# Substitutions in a minibinder against SoxS

The target is the regulatory protein SoxS from Rhodobacterales.

Target sequence: MAFTPLISLLHRIRRAASAPLAALALLATTGISAETADAAELVMVEQPGCAWCARWDAEIAPIYPKTAEGRFAPLRRADLRAMPEDLTLSRRVTFTPTFLIVEDGHEMARLEGYPGEDFFWPLITGLLQEHAGFVPTGSSHSAPDQTTAPLATNG

Starting binder: SEEEVRMNEYYIEILKEIIRRKMRQNPEEGRRFRRFIKRLKEKKFRENGSDEEYDYLMGKFEQ

Modelled complex:
Amino acid sequence: MAFTPLISLLHRIRRAASAPLAALALLATTGISAETADAAELVMVEQPGCAWCARWDAEIAPIYPKTAEGRFAPLRRADLRAMPEDLTLSRRVTFTPTFLIVEDGHEMARLEGYPGEDFFWPLITGLLQEHAGFVPTGSSHSAPDQTTAPLATNG
Amino acid sequence: SEEEVRMNEYYIEILKEIIRRKMRQNPEEGRRFRRFIKRLKEKKFRENGSDEEYDYLMGKFEQ
């Protein structure tokens, strides 16, 4: 018969507000990053047996990701017979290769066919500049002498 | 071939639009780029040439 008084008091105070912890507001400062970048893509529309597609793969594909153009507009491949449904095109693609400059799923410009290595670069770089806001840098595979102005900047 | 001529005309018109925009921003850069494209076309002609196709396409480009 030891200590009966202590046990009797506990059953009436089960609803005690045990934590005056109202002062510890851990601010979940994880800002939801709305990382909506206007990423450009170069979508190459191709098909099996396309000889000019194979030529582009031999001449351009190995170097494209290493250029400023390729970093600005990463290559995406699409099959003419199974076009991605997330793209909004200005018109149907009927020719391979076709290079679509795409921003946020929307076609901004296109280059139909492959005119060979020498003409591909001035064409694609020019279209990227005009329609996607590309600014050539030192690693751009663009026309010679077409880098930043060599003269006065305050002009 | 006719298809080759049509494709070359297509590329020429794109290049002319690019040149026009470059000239609006910086006329000297626009002229340099035009000369560069002209040299590329002359090189392609010397390597693969048809005199008739060259004269036609160069005429279109310079208009």

All structures and binding effects described here are model predictions and should not be taken as experimental findings.

1. Suppose the binder carried Arg21→Phe in its first helix. Would it become a poorer binder? No, it is predicted to be a better one. Arg21 forms a salt bridge with the target's Glu130, whereas Phe21 lies against both Gln129 and Glu130. A broad ring covering these side chains seems to be worth more than the charge pair, though small contact shifts elsewhere may contribute. This variant becomes the running best.

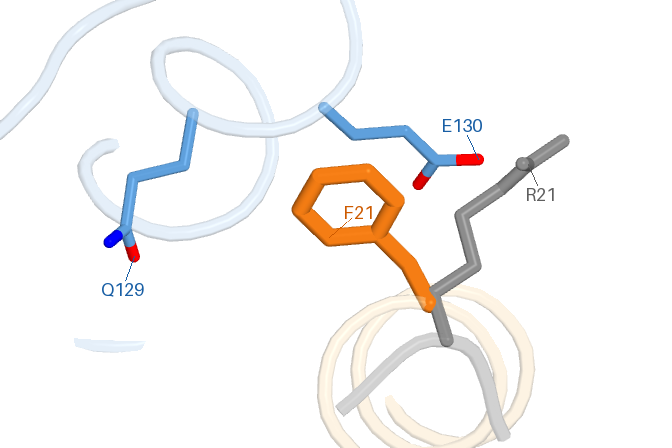
Arg21→Phe beside Gln129 and Glu130, with the old side chain in gray, the new one in orange and target residues in blue. The close-ups each come from a single predicted structure, whose polar contacts are dashed; a bond that most other predictions lack is treated as absent in the text.

2. Could you say whether Asn8→Trp, in the first helix, and Gly49→Phe, in a loop, are likely to hurt the interaction? No, the model says they should help. Asn8 has no lasting contact, but the large Trp8 ring reaches the target's Pro115 and Phe119. Position 49 stays off the target, and the binder's Lys44 loses its salt bridge to Asp118. The new hydrophobic contact is the likelier source of the gain, although neither substitution is tested alone. Both join the running best.

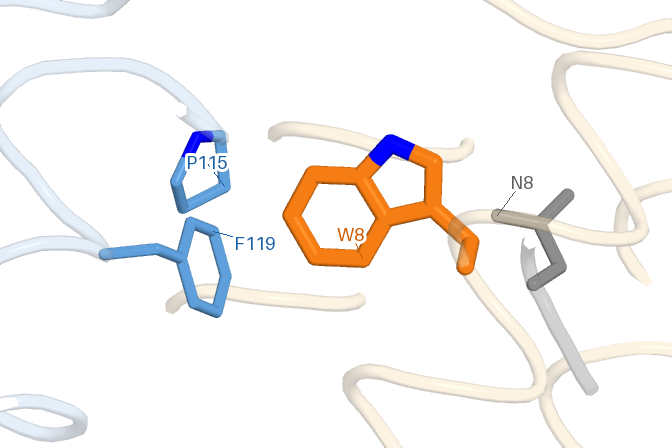
Asn8→Trp with the target's Pro115 and Phe119.

3. Is the effect on affinity of Tyr10→Lys in the first helix plus Phe36→Tyr in the second positive, negative or null? About null, by prediction. Tyr10 rests against the target's Glu112 and hydrogen-bonds to its backbone, while Lys10 only grazes Glu112 and Phe95. The ring at 36 moves from the target's Gln146 to Pro144. The binder's Lys44 regains its salt bridge to Asp118, perhaps offsetting the loss at 10. The running best stays.

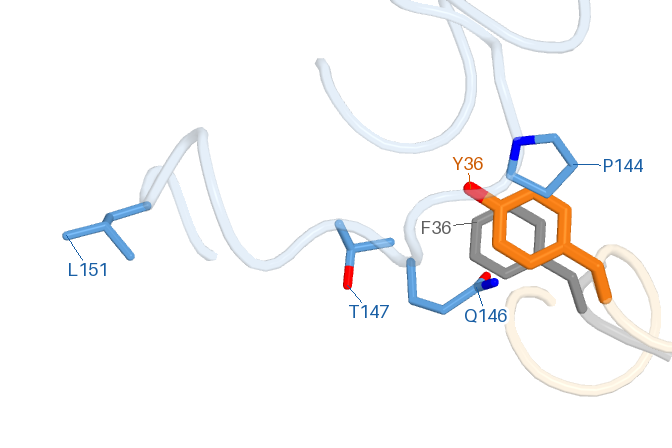
Phe36→Tyr near the target's Pro144, Gln146, Thr147 and Leu151.

4. Would you expect Leu15→Gln in the first helix and Lys41→Ser in the second to loosen the binder's hold? Yes, the predicted hold is far looser. In the running best, Leu15 sits against the target's Phe119 and Leu123, and Lys41 also leans on Phe119. The variant cannot be placed reliably on the target, so its contacts are unknown. Polar replacements plausibly strip this hydrophobic patch of its cover. Neither is kept.

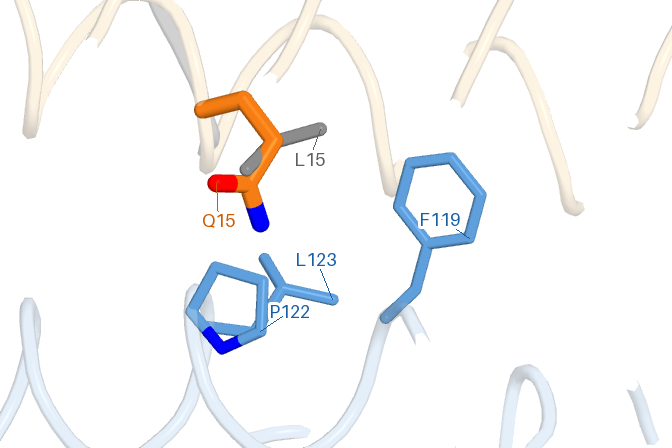
Leu15→Gln, with the variant laid onto the earlier design's pose, beside the target's Phe119, Pro122 and Leu123.

5. After Met7→Ala and Phe21→Ile, both in the first helix, does the binder bind more or less avidly? Much less avidly, the model suggests. Met7 touches the target's Phe95, which the short alanine no longer reaches. Ile21 keeps Glu130 but gives up Gln129, and the binder's Glu17 no longer rests against Glu130. Either smaller side chain could be responsible, and both are dropped.

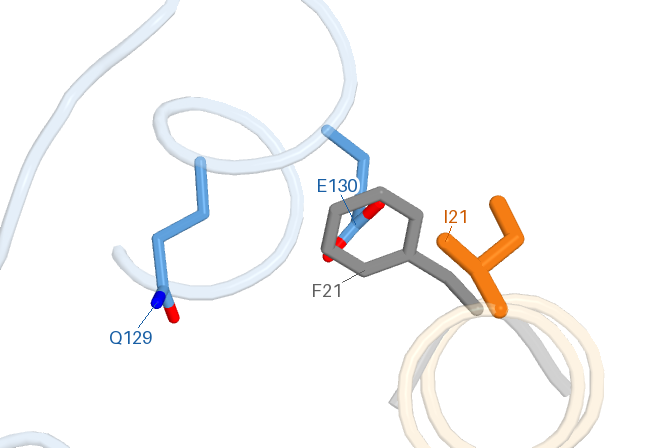
Phe21→Ile with the target's Gln129 and Glu130.

6. Is binding better after Tyr10→Lys and Leu15→Trp, or not? Not: it is predicted to be far worse. Lys10 trades tyrosine's backbone hydrogen bond for a salt bridge with the target's Glu112, and Trp15 touches Phe119 and Leu123 just as leucine does. The contacts alone do not explain the drop. Because Lys10 is tolerated in variant 3, suspicion falls on tryptophan, which may be too bulky here. The running best is unchanged.

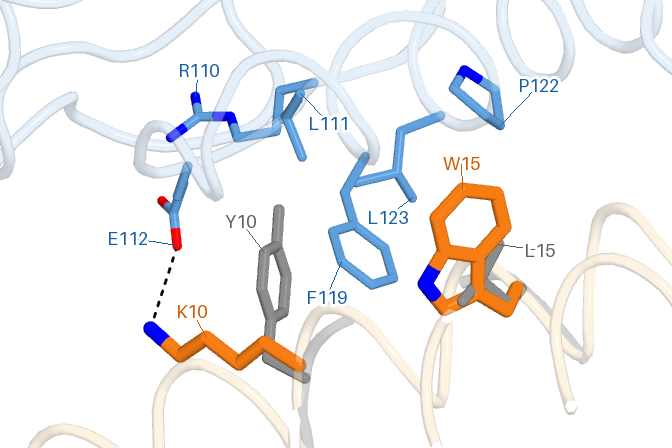
Leu15→Trp and Tyr10→Lys with the target's Arg110, Leu111, Glu112, Phe119, Pro122 and Leu123.

7. Suppose Tyr11→Trp and Arg24→His were present in the first helix. Would this be a poorer binder? No, it is predicted to be about as good as before. Tyr11 nestles among the target's Leu111, Pro115 and Leu123 and hydrogen-bonds to the backbone of Glu112 and Tyr114. Trp11 keeps the Glu112 bond and lies against Gly113, Tyr114, Pro115 and Leu123, so it appears to do a similar job. His24 loses only a glancing contact with Glu130, and the binder's Lys44 again pairs with Asp118. Neither substitution is carried forward.

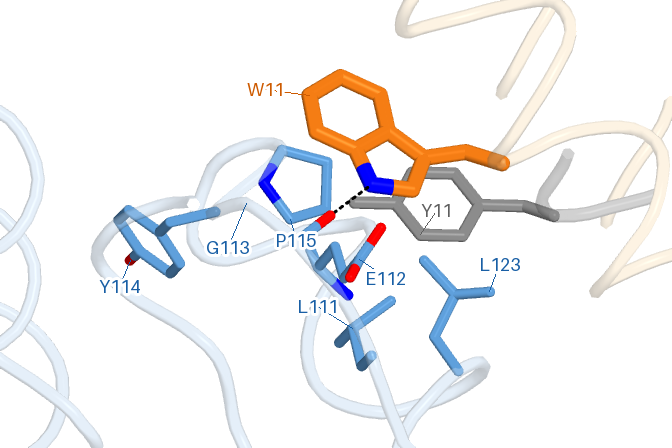
Tyr11→Trp among the target's Leu111, Glu112, Gly113, Tyr114, Pro115 and Leu123.

8. Could you tell whether Arg32→Tyr and Phe36→Ser, in the second helix, are likely to hurt the interaction? No, the predicted interaction stays about the same. Position 32 has no stable contact with either side chain. Ser36 touches the target's Pro144 where Phe36 touches Gln146. Since both serine and tyrosine are tolerated at 36, this contact probably matters little. The running best stands.

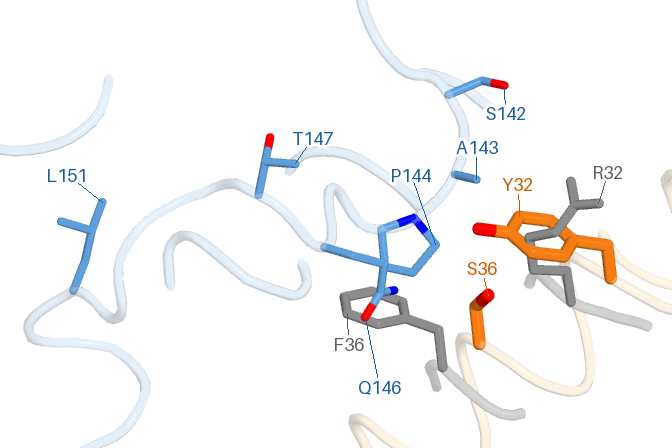
Phe36→Ser and Arg32→Tyr near the target's Ser142, Ala143, Pro144 and Gln146.

9. Is the effect of Leu15→Phe with Lys41→Leu on affinity positive, negative or null? Positive, according to the model. Phe15 retains leucine's contacts with the target's Phe119 and Leu123 and extends to Pro122. From the second helix, Leu41 meets Phe119 as lysine does, but without bringing a charge to the ring. Both plausibly suit this hydrophobic patch, and their contributions cannot be separated. The variant becomes the running best.

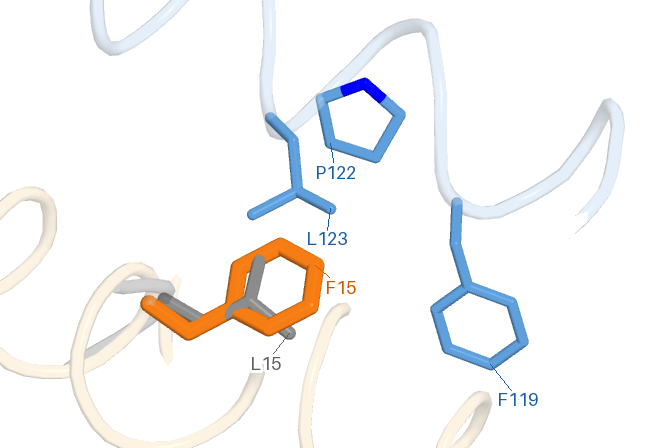
Leu15→Phe with the target's Phe119, Pro122 and Leu123.

10. Would you expect Phe21→Trp, along with Lys44→Tyr in the second helix, to loosen the hold? No, the computed hold is essentially unchanged. Trp21 spans the target's Gln129 and Glu130 as phenylalanine does, and Tyr44 takes over lysine's contact with Phe119. Both sites seem to have room for a large ring without rewarding the extra bulk. Neither substitution is adopted.

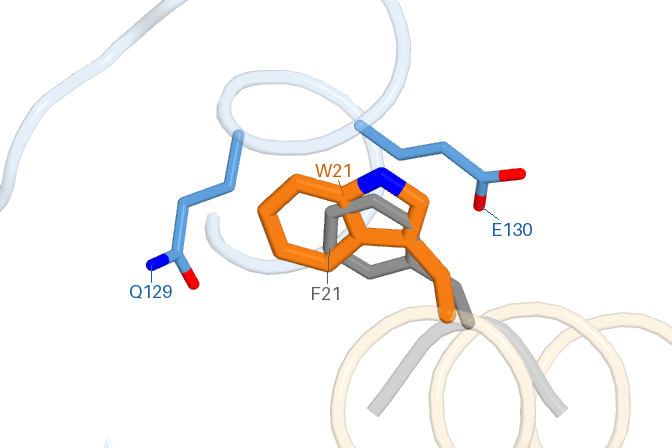
Phe21→Trp beside the target's Gln129 and Glu130.

11. After Phe15→Trp and Phe21→Leu, is binding more or less avid? Far less avid, as modelled. Trp15 holds on to the target's Phe119 and Leu123 but loses Pro122, while Leu21 keeps Glu130 and loses Gln129. The binder's Ile18 also parts from Leu123, and its Phe33 from Pro122. This echoes variants 5 and 6, so an oversized ring at 15, the missing ring at 21, or both may be the cause. The running best keeps both phenylalanines.

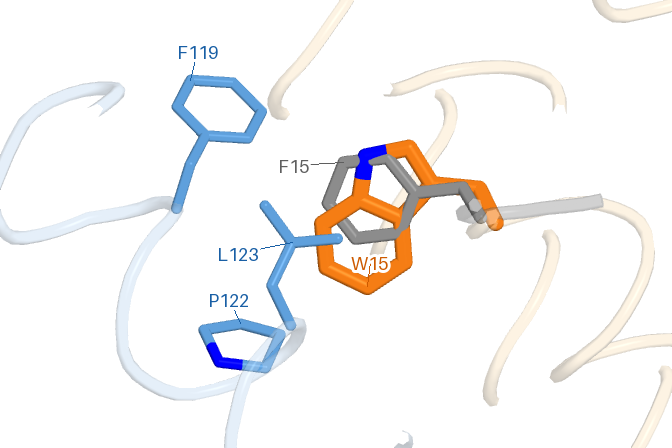
Phe15→Trp with the target's Phe119, Pro122 and Leu123.

12. Is binding better after Phe15→His, or not? No, the prediction is far worse. The binder shifts on the target, and His15 hydrogen-bonds to the backbone of Glu112 instead of covering Phe119, Pro122 and Leu123. As the only substitution, it shows how sensitive position 15 is. A polar ring apparently cannot stand in for a hydrophobic one here, and Phe15 stays.

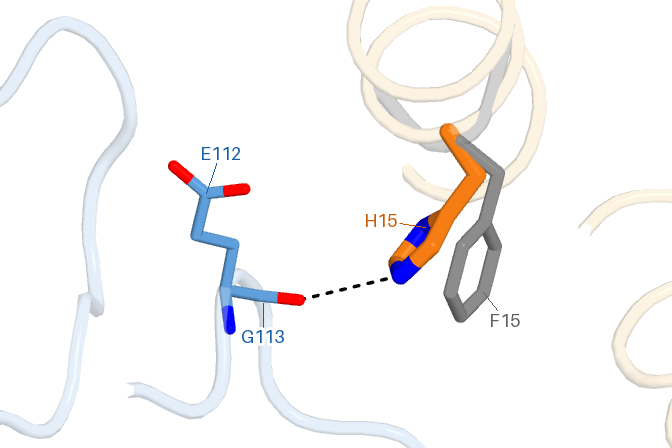
Phe15→His, with the old binder laid onto the new pose, near the target's Glu112 and Gly113.

13. Suppose the second helix carried Phe33→Tyr. Would the binder be poorer for it? No, it is expected to bind about as well. The ring still lies against the target's Pro122, and the new hydroxyl allows a hydrogen bond to that residue's backbone. The bond may merely replace one with water, which would explain the lack of gain. The running best keeps Phe33.

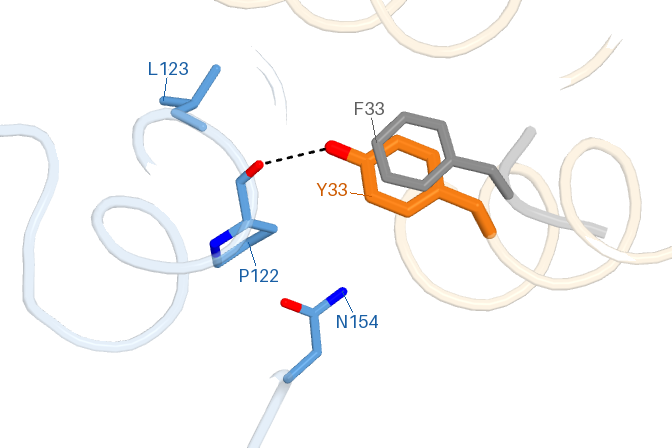
Phe33→Tyr with the target's Pro122, Leu123 and Asn154.

14. Could you say whether Phe21→Thr and Leu41→Arg are likely to hurt the interaction? Yes, they are predicted to hurt it badly. Thr21 touches and hydrogen-bonds to the target's Glu130 but does not reach Gln129. Arg41 maintains leucine's contact with Phe119 while placing a charge beside it. Lost coverage at 21 would fit the isoleucine and leucine variants, although each of these results involves a second substitution. Both are discarded.

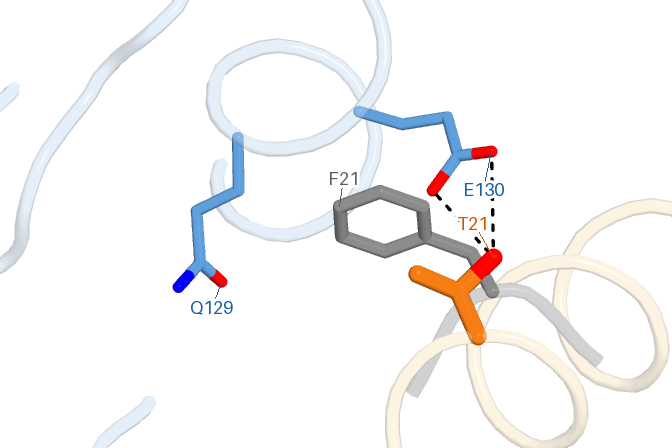
Phe21→Thr beside the target's Gln129 and Glu130.

15. Is the effect of Arg24→Met on affinity positive, negative or null? Roughly null in the model. Arg24 only brushes the target's Glu130, and Met24 makes no lasting contact. As with histidine in variant 7, removing this charge at the edge of the interface seems to cost little. The running best is retained.

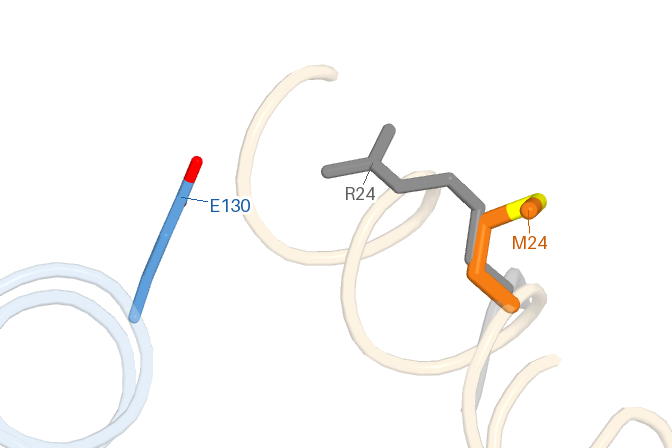
Arg24→Met near the target's Glu130.

16. Would you expect Ile37→Thr, in the second helix, to loosen the hold? No, the predicted hold is about the same. Ile37 touches the target's Pro122, and the smaller, more polar threonine loses that contact. The binder's Phe15 and Phe33 may already cover the proline well enough. The substitution is not kept.

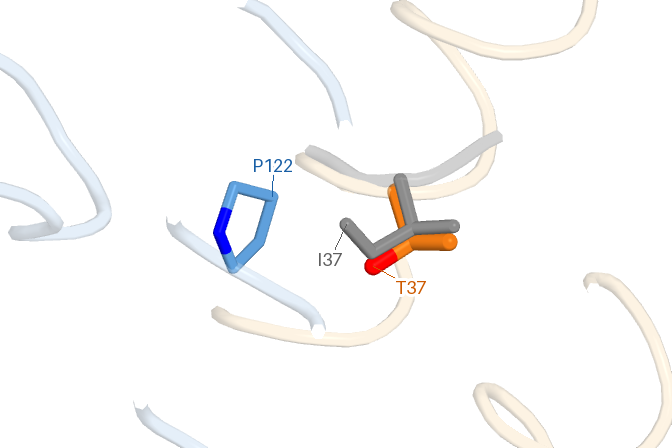
Ile37→Thr near the target's Pro122.

The best design overall is variant 9, which carries Asn8→Trp, Leu15→Phe, Arg21→Phe, Lys41→Leu and Gly49→Phe. It is predicted to bind far better than the starting design, and its interface is modelled with confidence.

Final binder: SEEEVRMWEYYIEIFKEIIRFKMRQNPEEGRRFRRFIKRLLEKKFRENFSDEEYDYLMGKFEQ

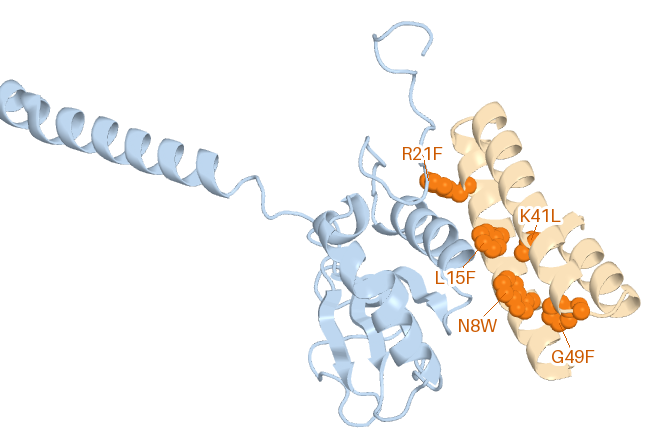
The whole final complex, with the target in pale blue, the binder in pale orange and the side chains that differ from the start as orange spheres.

The predictions favor a binder that covers the target's hydrophobic surface around Pro115, Phe119, Pro122 and Leu123. Binder position 15 is central and does best with phenylalanine, in a design that also has leucine at 41. Leucine at 15 is workable, but every variant with glutamine, histidine or tryptophan there fares much worse. Trp8 appears to extend the cover, while Ile14, Ile18 and Leu40 add hydrophobic contacts that no variant tests. Position 11 accepts tyrosine or tryptophan, each able to hydrogen-bond to the target's backbone at Glu112.

At position 21, the predictions favor an aromatic ring broad enough to span the target's Gln129 and Glu130. Smaller side chains there are best avoided, as are the accompanying changes to alanine at 7 and to serine or arginine at 41, though none is tested alone. Positions 24, 32, 33, 36, 37 and 44 tolerate the replacements tried. Overall, well-fitted hydrophobic contact is favored over added hydrogen bonds or salt bridges.